The target is a DNA-binding protein.

Target sequence: MSTSNDDELSMLRNQRKLELQKQIEAQASKQVEAEFAEHQKQVENSAIDSAMKKLLTPDARSRLATISLATPERSNQIKQSIIHMYESKSFKPPMSDKQLKSLLLSQSKSRHSASIRRI

Starting nanobody sequence: QVQLVESGGGLVQAGDSLRLACAASGITDSVIIMGWFRQAPGKEREYIARIRRKLGITYYADSVKGRYTISRDNAKNTAYLQMNSLKPEDTANYYCAAGDNASAFTNGGGGLYWGQGTQVTVSS

This is the structural model for those sequences.
């Protein structure tokens, strides 16, 4: 049985409506996922900062905070290095400000040696 | 010798949640990080997430960020992967991995210990 022009147009409009509904639902789902992913990022950063409180003396943490304001990417690399050193038992917590300064000097001279950074 | 055993896989419907577990035995101090990969049929193995055992710091691949959560229970030497809002695209064999090198998780998994995998199938 062949479909009239009015019936065909109605089916096309219904198909378009369903496609739009799917697009709206997909966009809403992506927004919810993005909000949770941002929350997870904040939780990850908070866990790293809590680790710094345990792994560094107050003076060392203050120095690292200053670096974080000036060069955030360098600060993140230093935090990852400290975490790796702790887990490989390369120092006893807490790391003093003198030990942190020594780490900063050795990394600057090594031109980002891969032996002490793990990401 | 380090051994990793995955469990918790199965058949679920889209929108469901599922929790995978990876029980580790023979753990030494060289096992610092535990994590998860998955391999869908006909695709390369894909990194999902990792957790640092002592400090509890987590990292996630962008493809699963916002839907998966990794955790651990060090008393049981177990890592968990909580998967929410599952989609048919999440159908894969899920592998636990462990080692001392975080970059191995993003560089193809060289030098990691591996489990045998657990199948997760998500029907629409």
């Amino acid at each position: 049985m062949s479909t009239s022009n009015d019936d065909e147009l109605s089916m096309l409009r219904n198909q378009r409506k369903l496609e739009l509904q799917k697009q709206i639902e997909a966009q809403a789902s992506k927004q919810v996922e993005a909000e949770f992913a941002e929350h997870q990022k904040q939780v990850e950063n908070s866990a790293i900062d809590s680790a710094m409180k345990k792994l560094l003396t107050p003076d060392a943490r203050s120095r690292l905070a200053t670096i974080s304001l000036a060069t955030p990417e360098r600060s993140n690399q230093i935090k990852q290095s400290i975490i790796h050193m702790y887990e490989s038992k390369s120092f006893k917590p807490p790391m003093s400000d003198k030990q942190l300064k020594s780490l900063l000097l050795s990394q600057s001279k090594s031109r980002h040696s891969a032996s002490i950074r793990r990401i | 010798q380090v051994q990793l055993v995955e469990s918790g896989g199965g058949l679920v419907q889209a929108g469901d949640s599922l929790r995978l577990a990876c029980a580790a035995s023979g753990i030494t101090d060289s096992v610092i990080i535990m994590g998860w990969f998955r391999q869908a049929p006909g695709k390369e193995r894909e990194y999902i997430a990792r957790i640092r055992r002592k400090l509890g710091i987590t990292y996630y691949a962008d493809s699963v960020k916002g839907r998966y959560t990794i955790s651990r229970d060090n008393a049981k030497n177990t890592a968990y992967l909580q998967m929410n809002s599952l989609k048919p695209e999440d159908t894969a064999n899920y592998y636990c991995a462990a080692g001392d090198n975080a970059s191995a998780f993003t560089n193809g998994g060289g030098g990691l210990y591996w489990g045998q995998g657990t199948q997760v199938t998500v029907s629409s």

Every structure and every effect on binding described here is computed, and none has been measured in an experiment.

## Candidate 1: Leu55→Ile and Ser103→Arg

With Leu55→Ile in CDR2 and Ser103→Arg in CDR3, the nanobody is predicted to bind more weakly. Leu55 rests against target Ala51 and Tyr86, whereas isoleucine, which branches closer to the backbone, meets target Ile83 instead. Ser103 only grazes target Ile119, and arginine finds no lasting partner. The altered fit at position 55 is the likelier cause, though the swaps are not separated. The starting design remains the parent sequence.

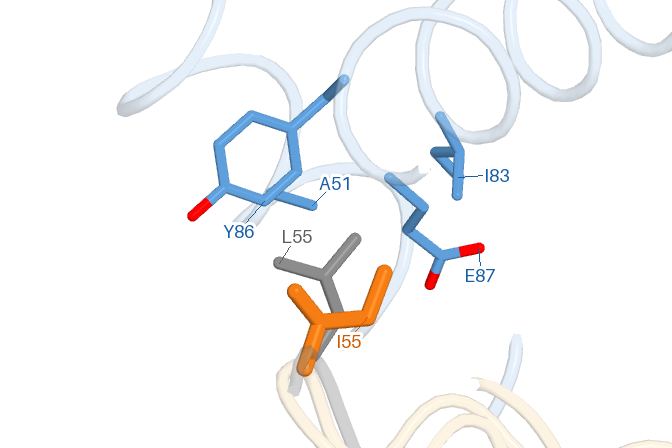
Leu55→Ile near target Ala51, Ile83, Tyr86 and Glu87, with the old side chain gray, the new one orange and target residues blue. Only one of the repeated predictions is pictured each time, with dashes for its possible hydrogen bonds; some don't hold up in repeat predictions, and the text doesn't count them.

## Candidate 2: Arg50→Leu and Ile57→Thr

The CDR2 swaps Arg50→Leu and Ile57→Thr give a far lower predicted affinity. In the parent sequence, Arg50 has no consistent contact, while Ile57 sits on a hydrophobic patch formed by target Ala47, Ile48 and Ile83. The candidate cannot be placed reliably, so its contacts are unknown. A smaller, polar threonine plausibly suits that patch poorly, but Leu50 may also contribute. Both swaps are dropped.

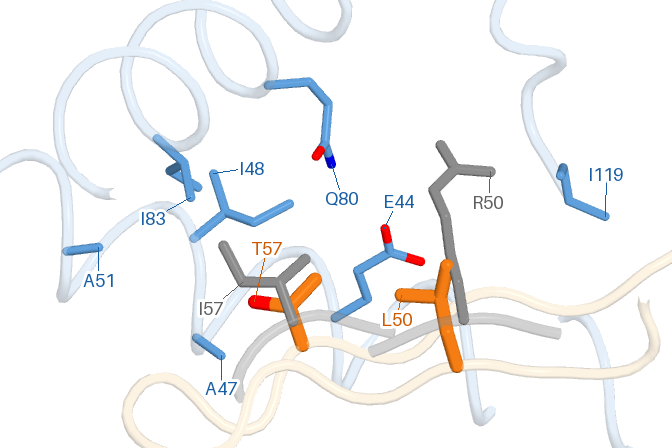
Ile57→Thr and Arg50→Leu, with target residues including Ala47, Ile48, Gln80 and Ile83.

## Candidate 3: Thr58→Ala and Ala102→Asp

Thr58→Ala in CDR2 and Ala102→Asp in CDR3 are together favored by the calculation. Position 58 brushes target Glu44 both before and after, and position 102 loses its faint contact with target Ile119. Nearby, binder Tyr59 gains packing against target Glu44. The swapped residues' own contacts do not explain the gain, and neither can be credited alone. Both enter the parent sequence.

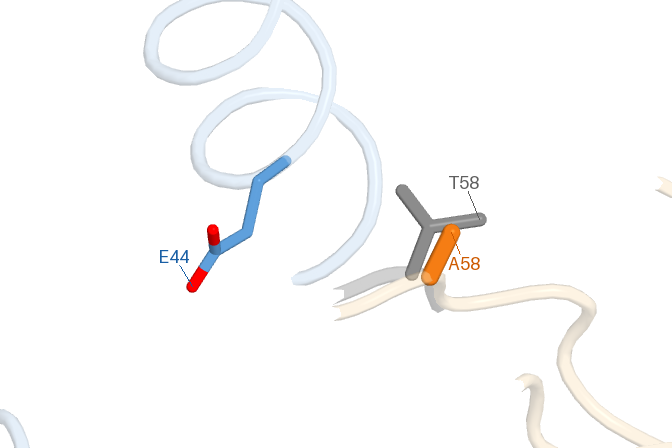
Thr58→Ala beside target Glu44.

## Candidate 4: Asp29→Gln and Leu55→Tyr

After Asp29→Gln in CDR1 and Leu55→Tyr, the modelled interface deteriorates sharply. Neutral glutamine cannot keep the salt bridge from Asp29 to target Lys89. Leu55 lies against target Ile83 and Tyr86 in the current parent sequence, while the bulkier tyrosine meets target Ala51 and Tyr86. Binder Tyr59 also loses its packing with target Glu44. The lost charge pair, the added bulk or both could be responsible, and neither swap is kept.

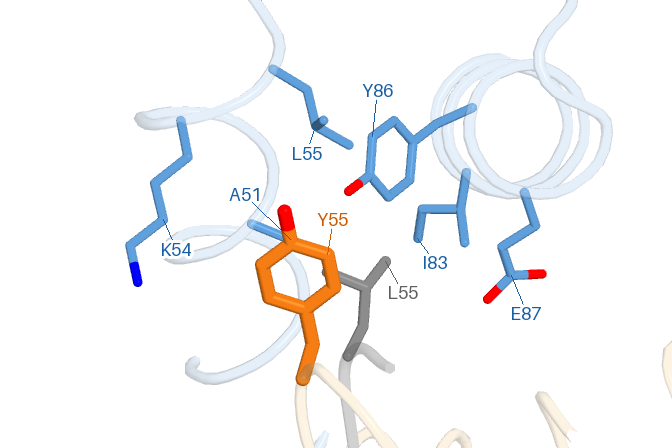
Leu55→Tyr among target residues including Ala51, Ile83 and Tyr86.

## Candidate 5: Asp29→Glu and Leu55→Gly

Combining Asp29→Glu with Leu55→Gly is predicted to be very harmful. No dependable binding arrangement emerges, leaving only the old contacts to reason from. Glutamate retains the charge that pairs with target Lys89, although its reach is longer. Glycine removes the side chain that covers target Ile83 and Tyr86 and may loosen the loop, which makes it the stronger suspect. The parent sequence stands.

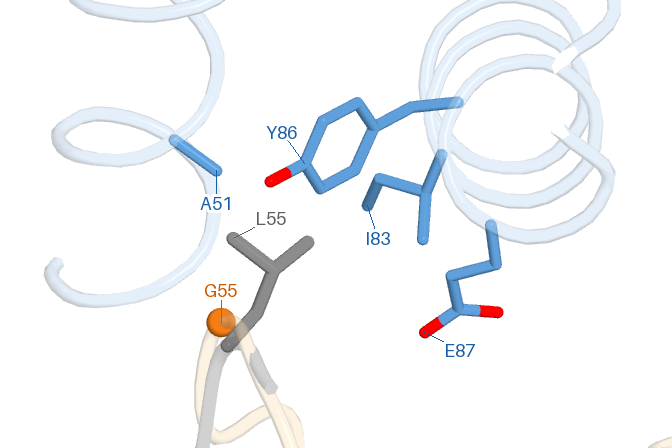
Leu55→Gly, with the candidate laid onto the parent sequence's pose beside target Ala51, Ile83, Tyr86 and Glu87.

## Candidate 6: Tyr59→Phe

Tyr59→Phe, in CDR2, lowers predicted affinity. Tyrosine lies against target Glu44 and Gln80 and hydrogen-bonds to the latter. Phenylalanine lacks the hydroxyl and contacts target Ile48 instead, while binder Lys54 gains packing against target Tyr86. The hydroxyl appears to help seat the ring among polar neighbors, and Tyr59 stays.

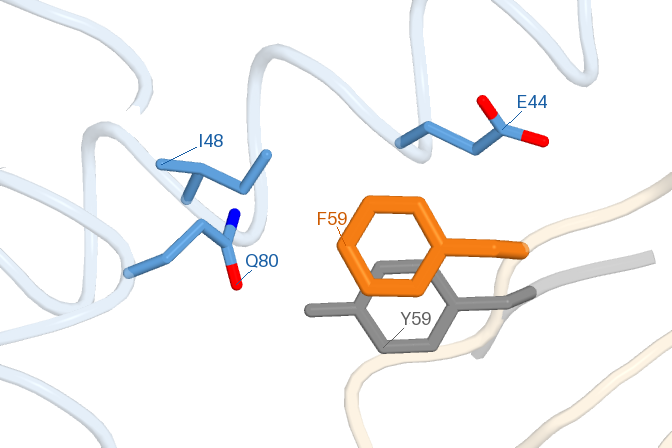
Tyr59→Phe with target Glu44, Ile48 and Gln80.

## Candidate 7: Arg52→Lys and Leu55→Tyr

A candidate carrying Arg52→Lys and Leu55→Tyr, both in CDR2, is predicted to bind far more weakly. Arg52 lies along target Ile83 and Glu87, forming a salt bridge with the glutamate. Lysine keeps the charge but lacks arginine's broad, flat end. Tyr55 again accompanies a large loss, but again has a partner swap, and the placement is too uncertain to show which matters. Neither is retained.

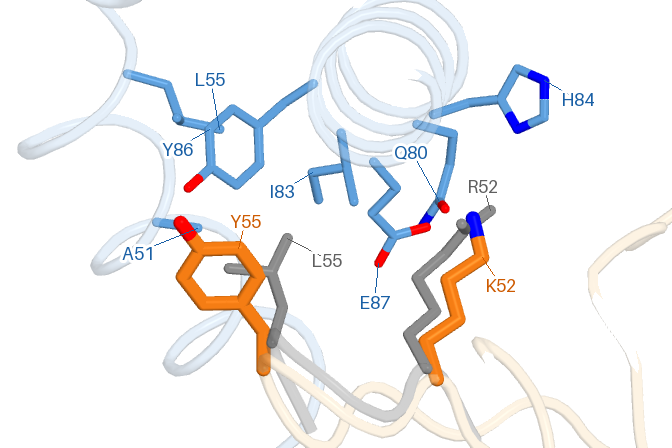
Arg52→Lys and Leu55→Tyr near target residues including Ile83, Tyr86 and Glu87.

## Candidate 8: Ile57→Val

Ile57→Val is strongly disfavored by the calculation. Isoleucine fits against target Ala47 and Ile48, whereas valine, just one carbon smaller, only skims these and target Ala51. The effect spreads: binder Tyr59 loses its packing with target Glu44, and framework residues Gly66 and Tyr68 lose their backbone hydrogen bonds to target Gln40. Filling this hydrophobic patch seems to steady the wider interface, and the parent sequence keeps Ile57.

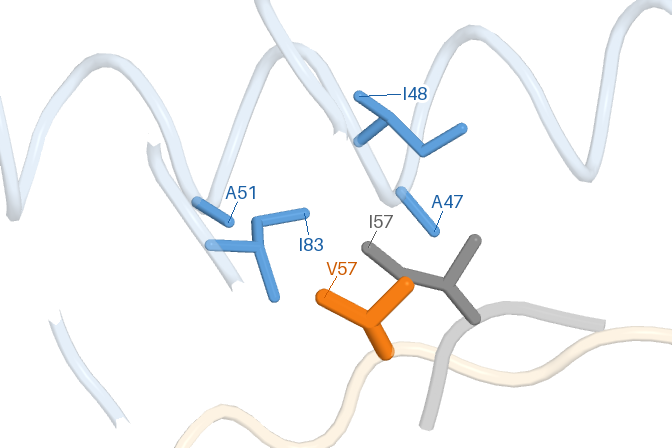
Ile57→Val facing target Ala47, Ile48, Ala51 and Ile83.

## Candidate 9: Arg52→Tyr

With Arg52→Tyr, the nanobody is predicted to bind more tightly. Tyrosine gives up the salt bridge to target Glu87 but still lies against Ile83 and Glu87, and adds His84 on the same helix. Binder Ile32 gains packing with target His84 and Ser88, as does binder Lys54 with target Tyr86. Binder Tyr59 meanwhile loses its packing with target Glu44 and its hydrogen bond to Gln80. Broader coverage of the helix apparently outweighs these losses, perhaps because an exposed salt bridge competes with water. Tyr52 joins the parent sequence.

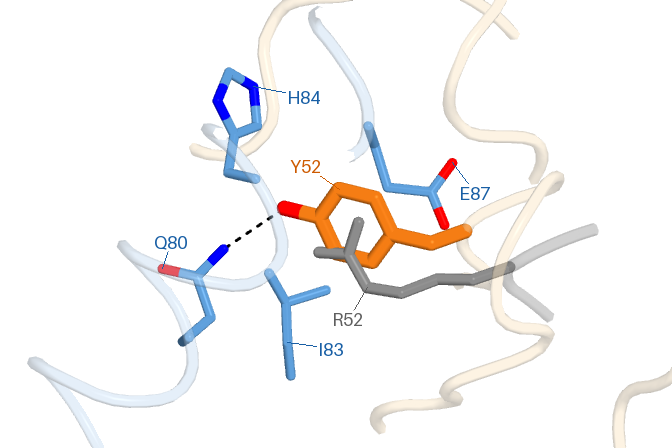
Arg52→Tyr against target Gln80, Ile83, His84 and Glu87.

## Candidate 10: Arg50→Tyr and Tyr52→Leu

Pairing Arg50→Tyr with Tyr52→Leu leaves predicted affinity much lower. Position 50 merely trades a glancing contact with target Gln80 for another with Glu87. Leu52 meets target Tyr86 and Glu87, giving up Ile83 and His84. Binder Ile32 loses target His84 and Ser88, and binder Lys54 loses its backbone hydrogen bond to target Glu87, although binder Leu55 gains target Ala51. The retreat from His84 may explain the loss, which cannot be assigned to either swap alone. Both are discarded.

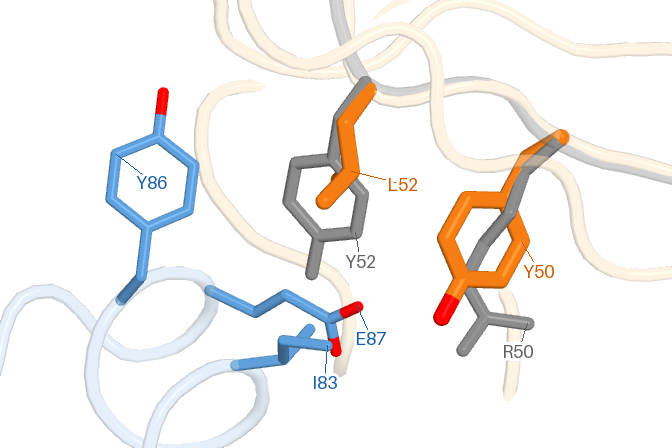
Tyr52→Leu and Arg50→Tyr, with the old binder laid onto the new pose near target Ile83, Tyr86 and Glu87.

## Candidate 11: Tyr59→Asp

Tyr59→Asp is predicted to be severely harmful. The parent's ring spans target Ile48 and Gln80, while the candidate has no trustworthy position on the target. Aspartate is probably too short to replace that packing, and it would bring a negative charge near the target's hydrophobic Ile48 and acidic Glu44. Tyrosine is retained.

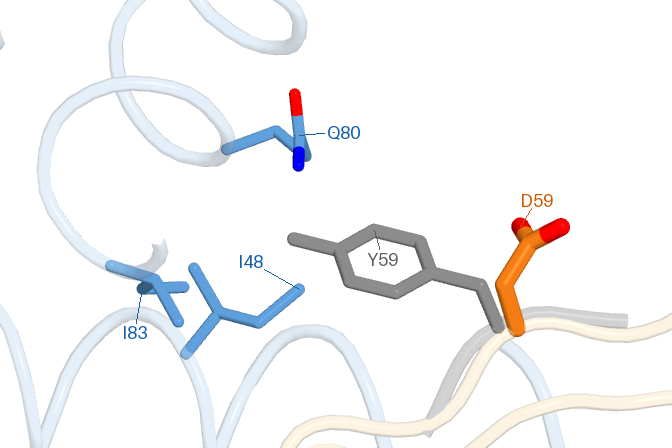
Tyr59→Asp, with the candidate laid onto the parent sequence's pose beside target Ile48, Gln80 and Ile83.

## Candidate 12: Tyr52→Met

Tyr52→Met leaves predicted affinity about the same. Methionine keeps the packing with target Ile83 and Glu87 but not His84. Binder Tyr59 recovers its contact with target Glu44 and its hydrogen bond to Gln80, while binder Asp102 loses the hydrogen bond it makes to Gln80 in the parent sequence. These changes may offset one another, and an aromatic ring seems not to be essential at position 52. With no clear gain, Tyr52 stays.

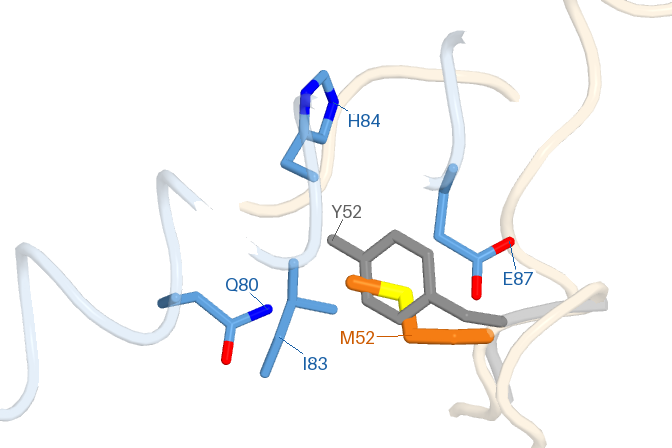
Tyr52→Met alongside target Gln80, Ile83, His84 and Glu87.

## Candidate 13: Tyr52→Asn and Tyr59→Phe

Under Tyr52→Asn and Tyr59→Phe, the modelled interface deteriorates, and the nanobody shifts on the target. Asn52 hydrogen-bonds to target Glu87 in place of tyrosine's broad packing, and position 59 moves from target Ile48 and Gln80 to Ile83. Binder Ser30 gains a backbone hydrogen bond to target Lys89, and target Glu87 picks up packing from binder Ile33 and a salt bridge from Arg50. However, binder Ile32 leaves target His84 and Ser88, and binder Lys54 loses its backbone hydrogen bond. The new, mostly polar contacts seem not to repay the lost packing. Phe59 was already disfavored alone, so the share due to Asn52 is unclear. Neither is kept.

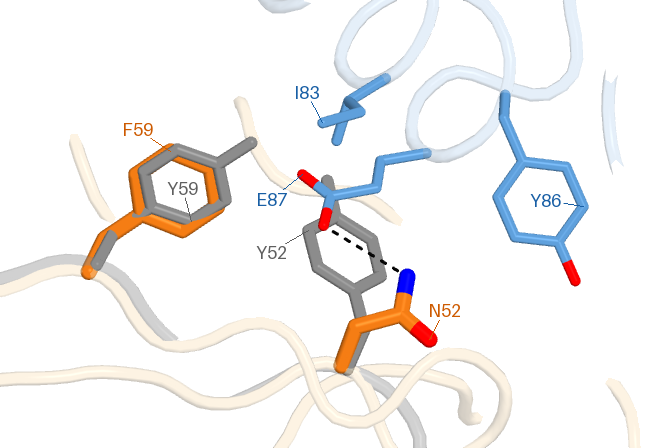
Tyr52→Asn and Tyr59→Phe, with the old binder laid onto the new pose by target Ile83, Tyr86 and Glu87.

## Candidate 14: Ile32→Phe and Arg53→Asn

Together, Ile32→Phe in CDR1 and Arg53→Asn in CDR2 are predicted to be harmless, without clear benefit. Phenylalanine covers target His84, Glu87 and Ser88 just as isoleucine does, suggesting room for a larger hydrophobic group. Position 53 stays at the fringe of target Glu87 with either side chain. The parent sequence is unchanged.

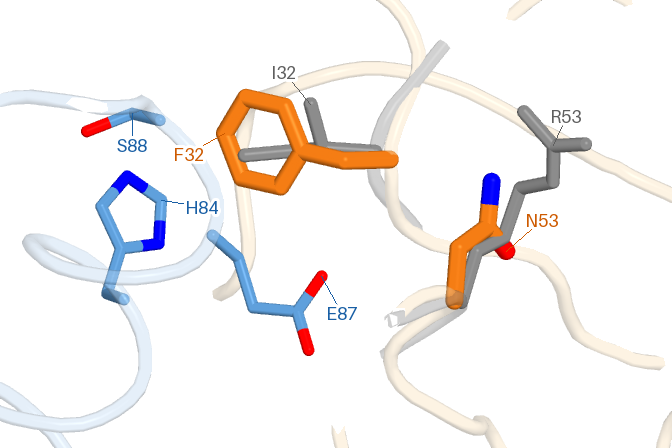
Ile32→Phe and Arg53→Asn with target His84, Glu87 and Ser88.

## Candidate 15: Tyr52→Arg and Lys54→Ile

The CDR2 pair Tyr52→Arg and Lys54→Ile is disfavored by the calculation. Arginine restores the salt bridge to target Glu87, and binder Tyr59 regains its earlier contacts, but binder positions 32 and 52 both lose target His84, and Asp102 loses its bond to target Gln80. Ile54 removes a positive charge from beside target Lys89, yet gives up packing with target Tyr86 and the backbone hydrogen bond to Glu87. The earlier preference for tyrosine over arginine could account for the result, leaving the effect of Ile54 uncertain. Both swaps are set aside.

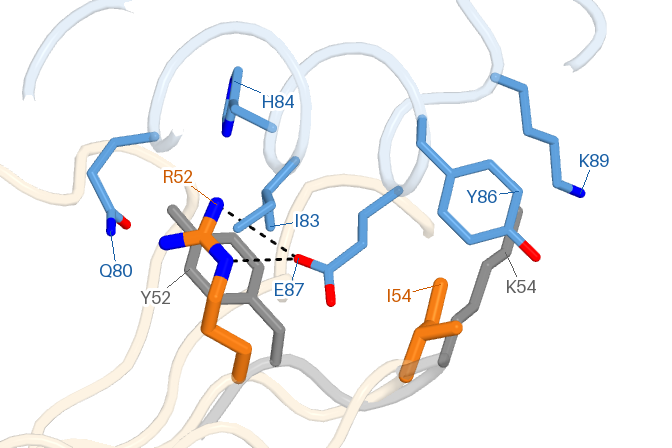
Tyr52→Arg and Lys54→Ile among target residues including His84, Tyr86, Glu87 and Lys89.

## Candidate 16: Ile32→Gln

The Ile32→Gln candidate is predicted to bind more weakly. Glutamine still reaches target Glu87 and Ser88 but no longer lies against His84. Since isoleucine and phenylalanine both cover that histidine, a nonpolar surface against its ring seems useful. Ile32 remains.

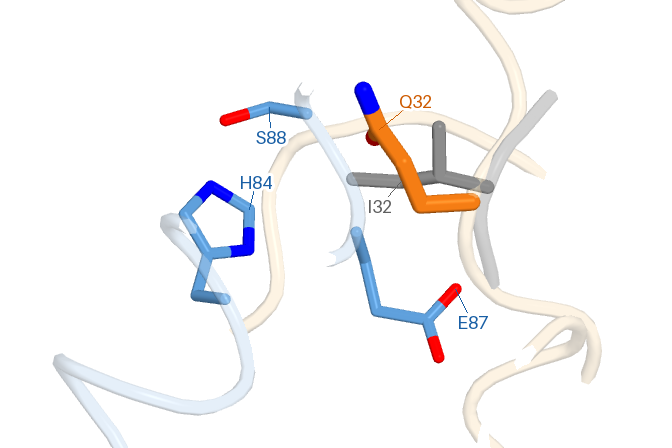
Ile32→Gln next to target His84, Glu87 and Ser88.

## Candidate 17: Gly110→Ala

Gly110→Ala, in CDR3, makes essentially no difference to predicted affinity. Neither residue has a persistent contact with the target. Binder Tyr52 gains a hydrogen bond to target His84 without evident benefit, and the swap is not carried forward.

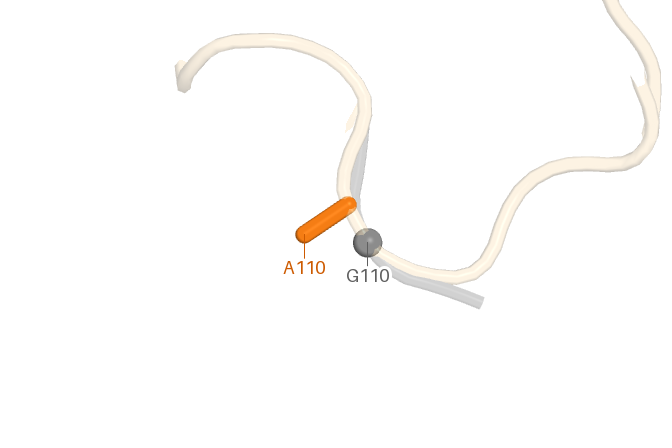
Gly110→Ala, with no target residue close enough to be drawn.

## The resulting design

The best design overall is candidate 9, which carries Arg52→Tyr, Thr58→Ala and Ala102→Asp. It is predicted to bind far more tightly than the starting nanobody, and its interface is modelled with confidence.

Final sequence: QVQLVESGGGLVQAGDSLRLACAASGITDSVIIMGWFRQAPGKEREYIARIYRKLGIAYYADSVKGRYTISRDNAKNTAYLQMNSLKPEDTANYYCAAGDNDSAFTNGGGGLYWGQGTQVTVSS

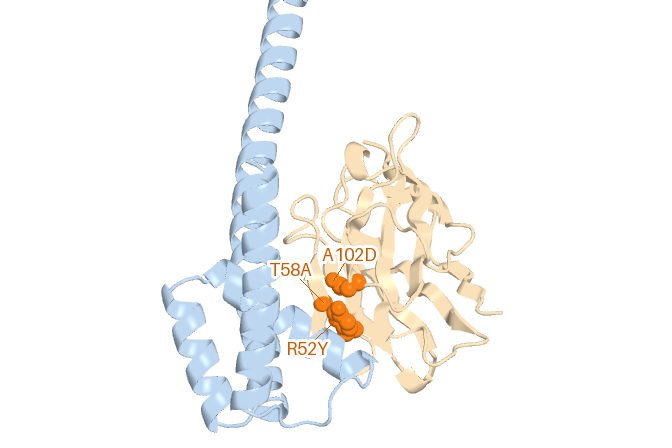
The whole final complex, with the target pale blue, the binder pale orange and the side chains that differ from the start as orange spheres.

## What the predictions favor

The predictions favor close packing along the target helix from Gln80 to Ser88, supplied mainly by CDR2. Binder position 52 does best with tyrosine or methionine, large uncharged residues that reach target Ile83 and Glu87. Position 32 favors a hydrophobic side chain over target His84, either isoleucine or, as tested in a pair, phenylalanine. Position 57 needs the full reach of isoleucine toward target Ala47 and Ile48, and position 59 favors tyrosine, with both ring and hydroxyl, near target Gln80. Leucine is the best-supported choice at binder position 55, although its replacements all come with a second swap.

Ala58 and Asp102 are favored as a pair, with Asp102 hydrogen-bonding to target Gln80 in the final model. The framework also makes contacts that no swap tests directly: binder Gly66 and Tyr68 with target Gln40, and binder Arg67 and Lys87 with target Glu33.

The calculations argue against shortening binder Ile57, replacing Tyr59 with phenylalanine or aspartate, putting polar glutamine at position 32, and trading the packing of Tyr52 for a salt bridge.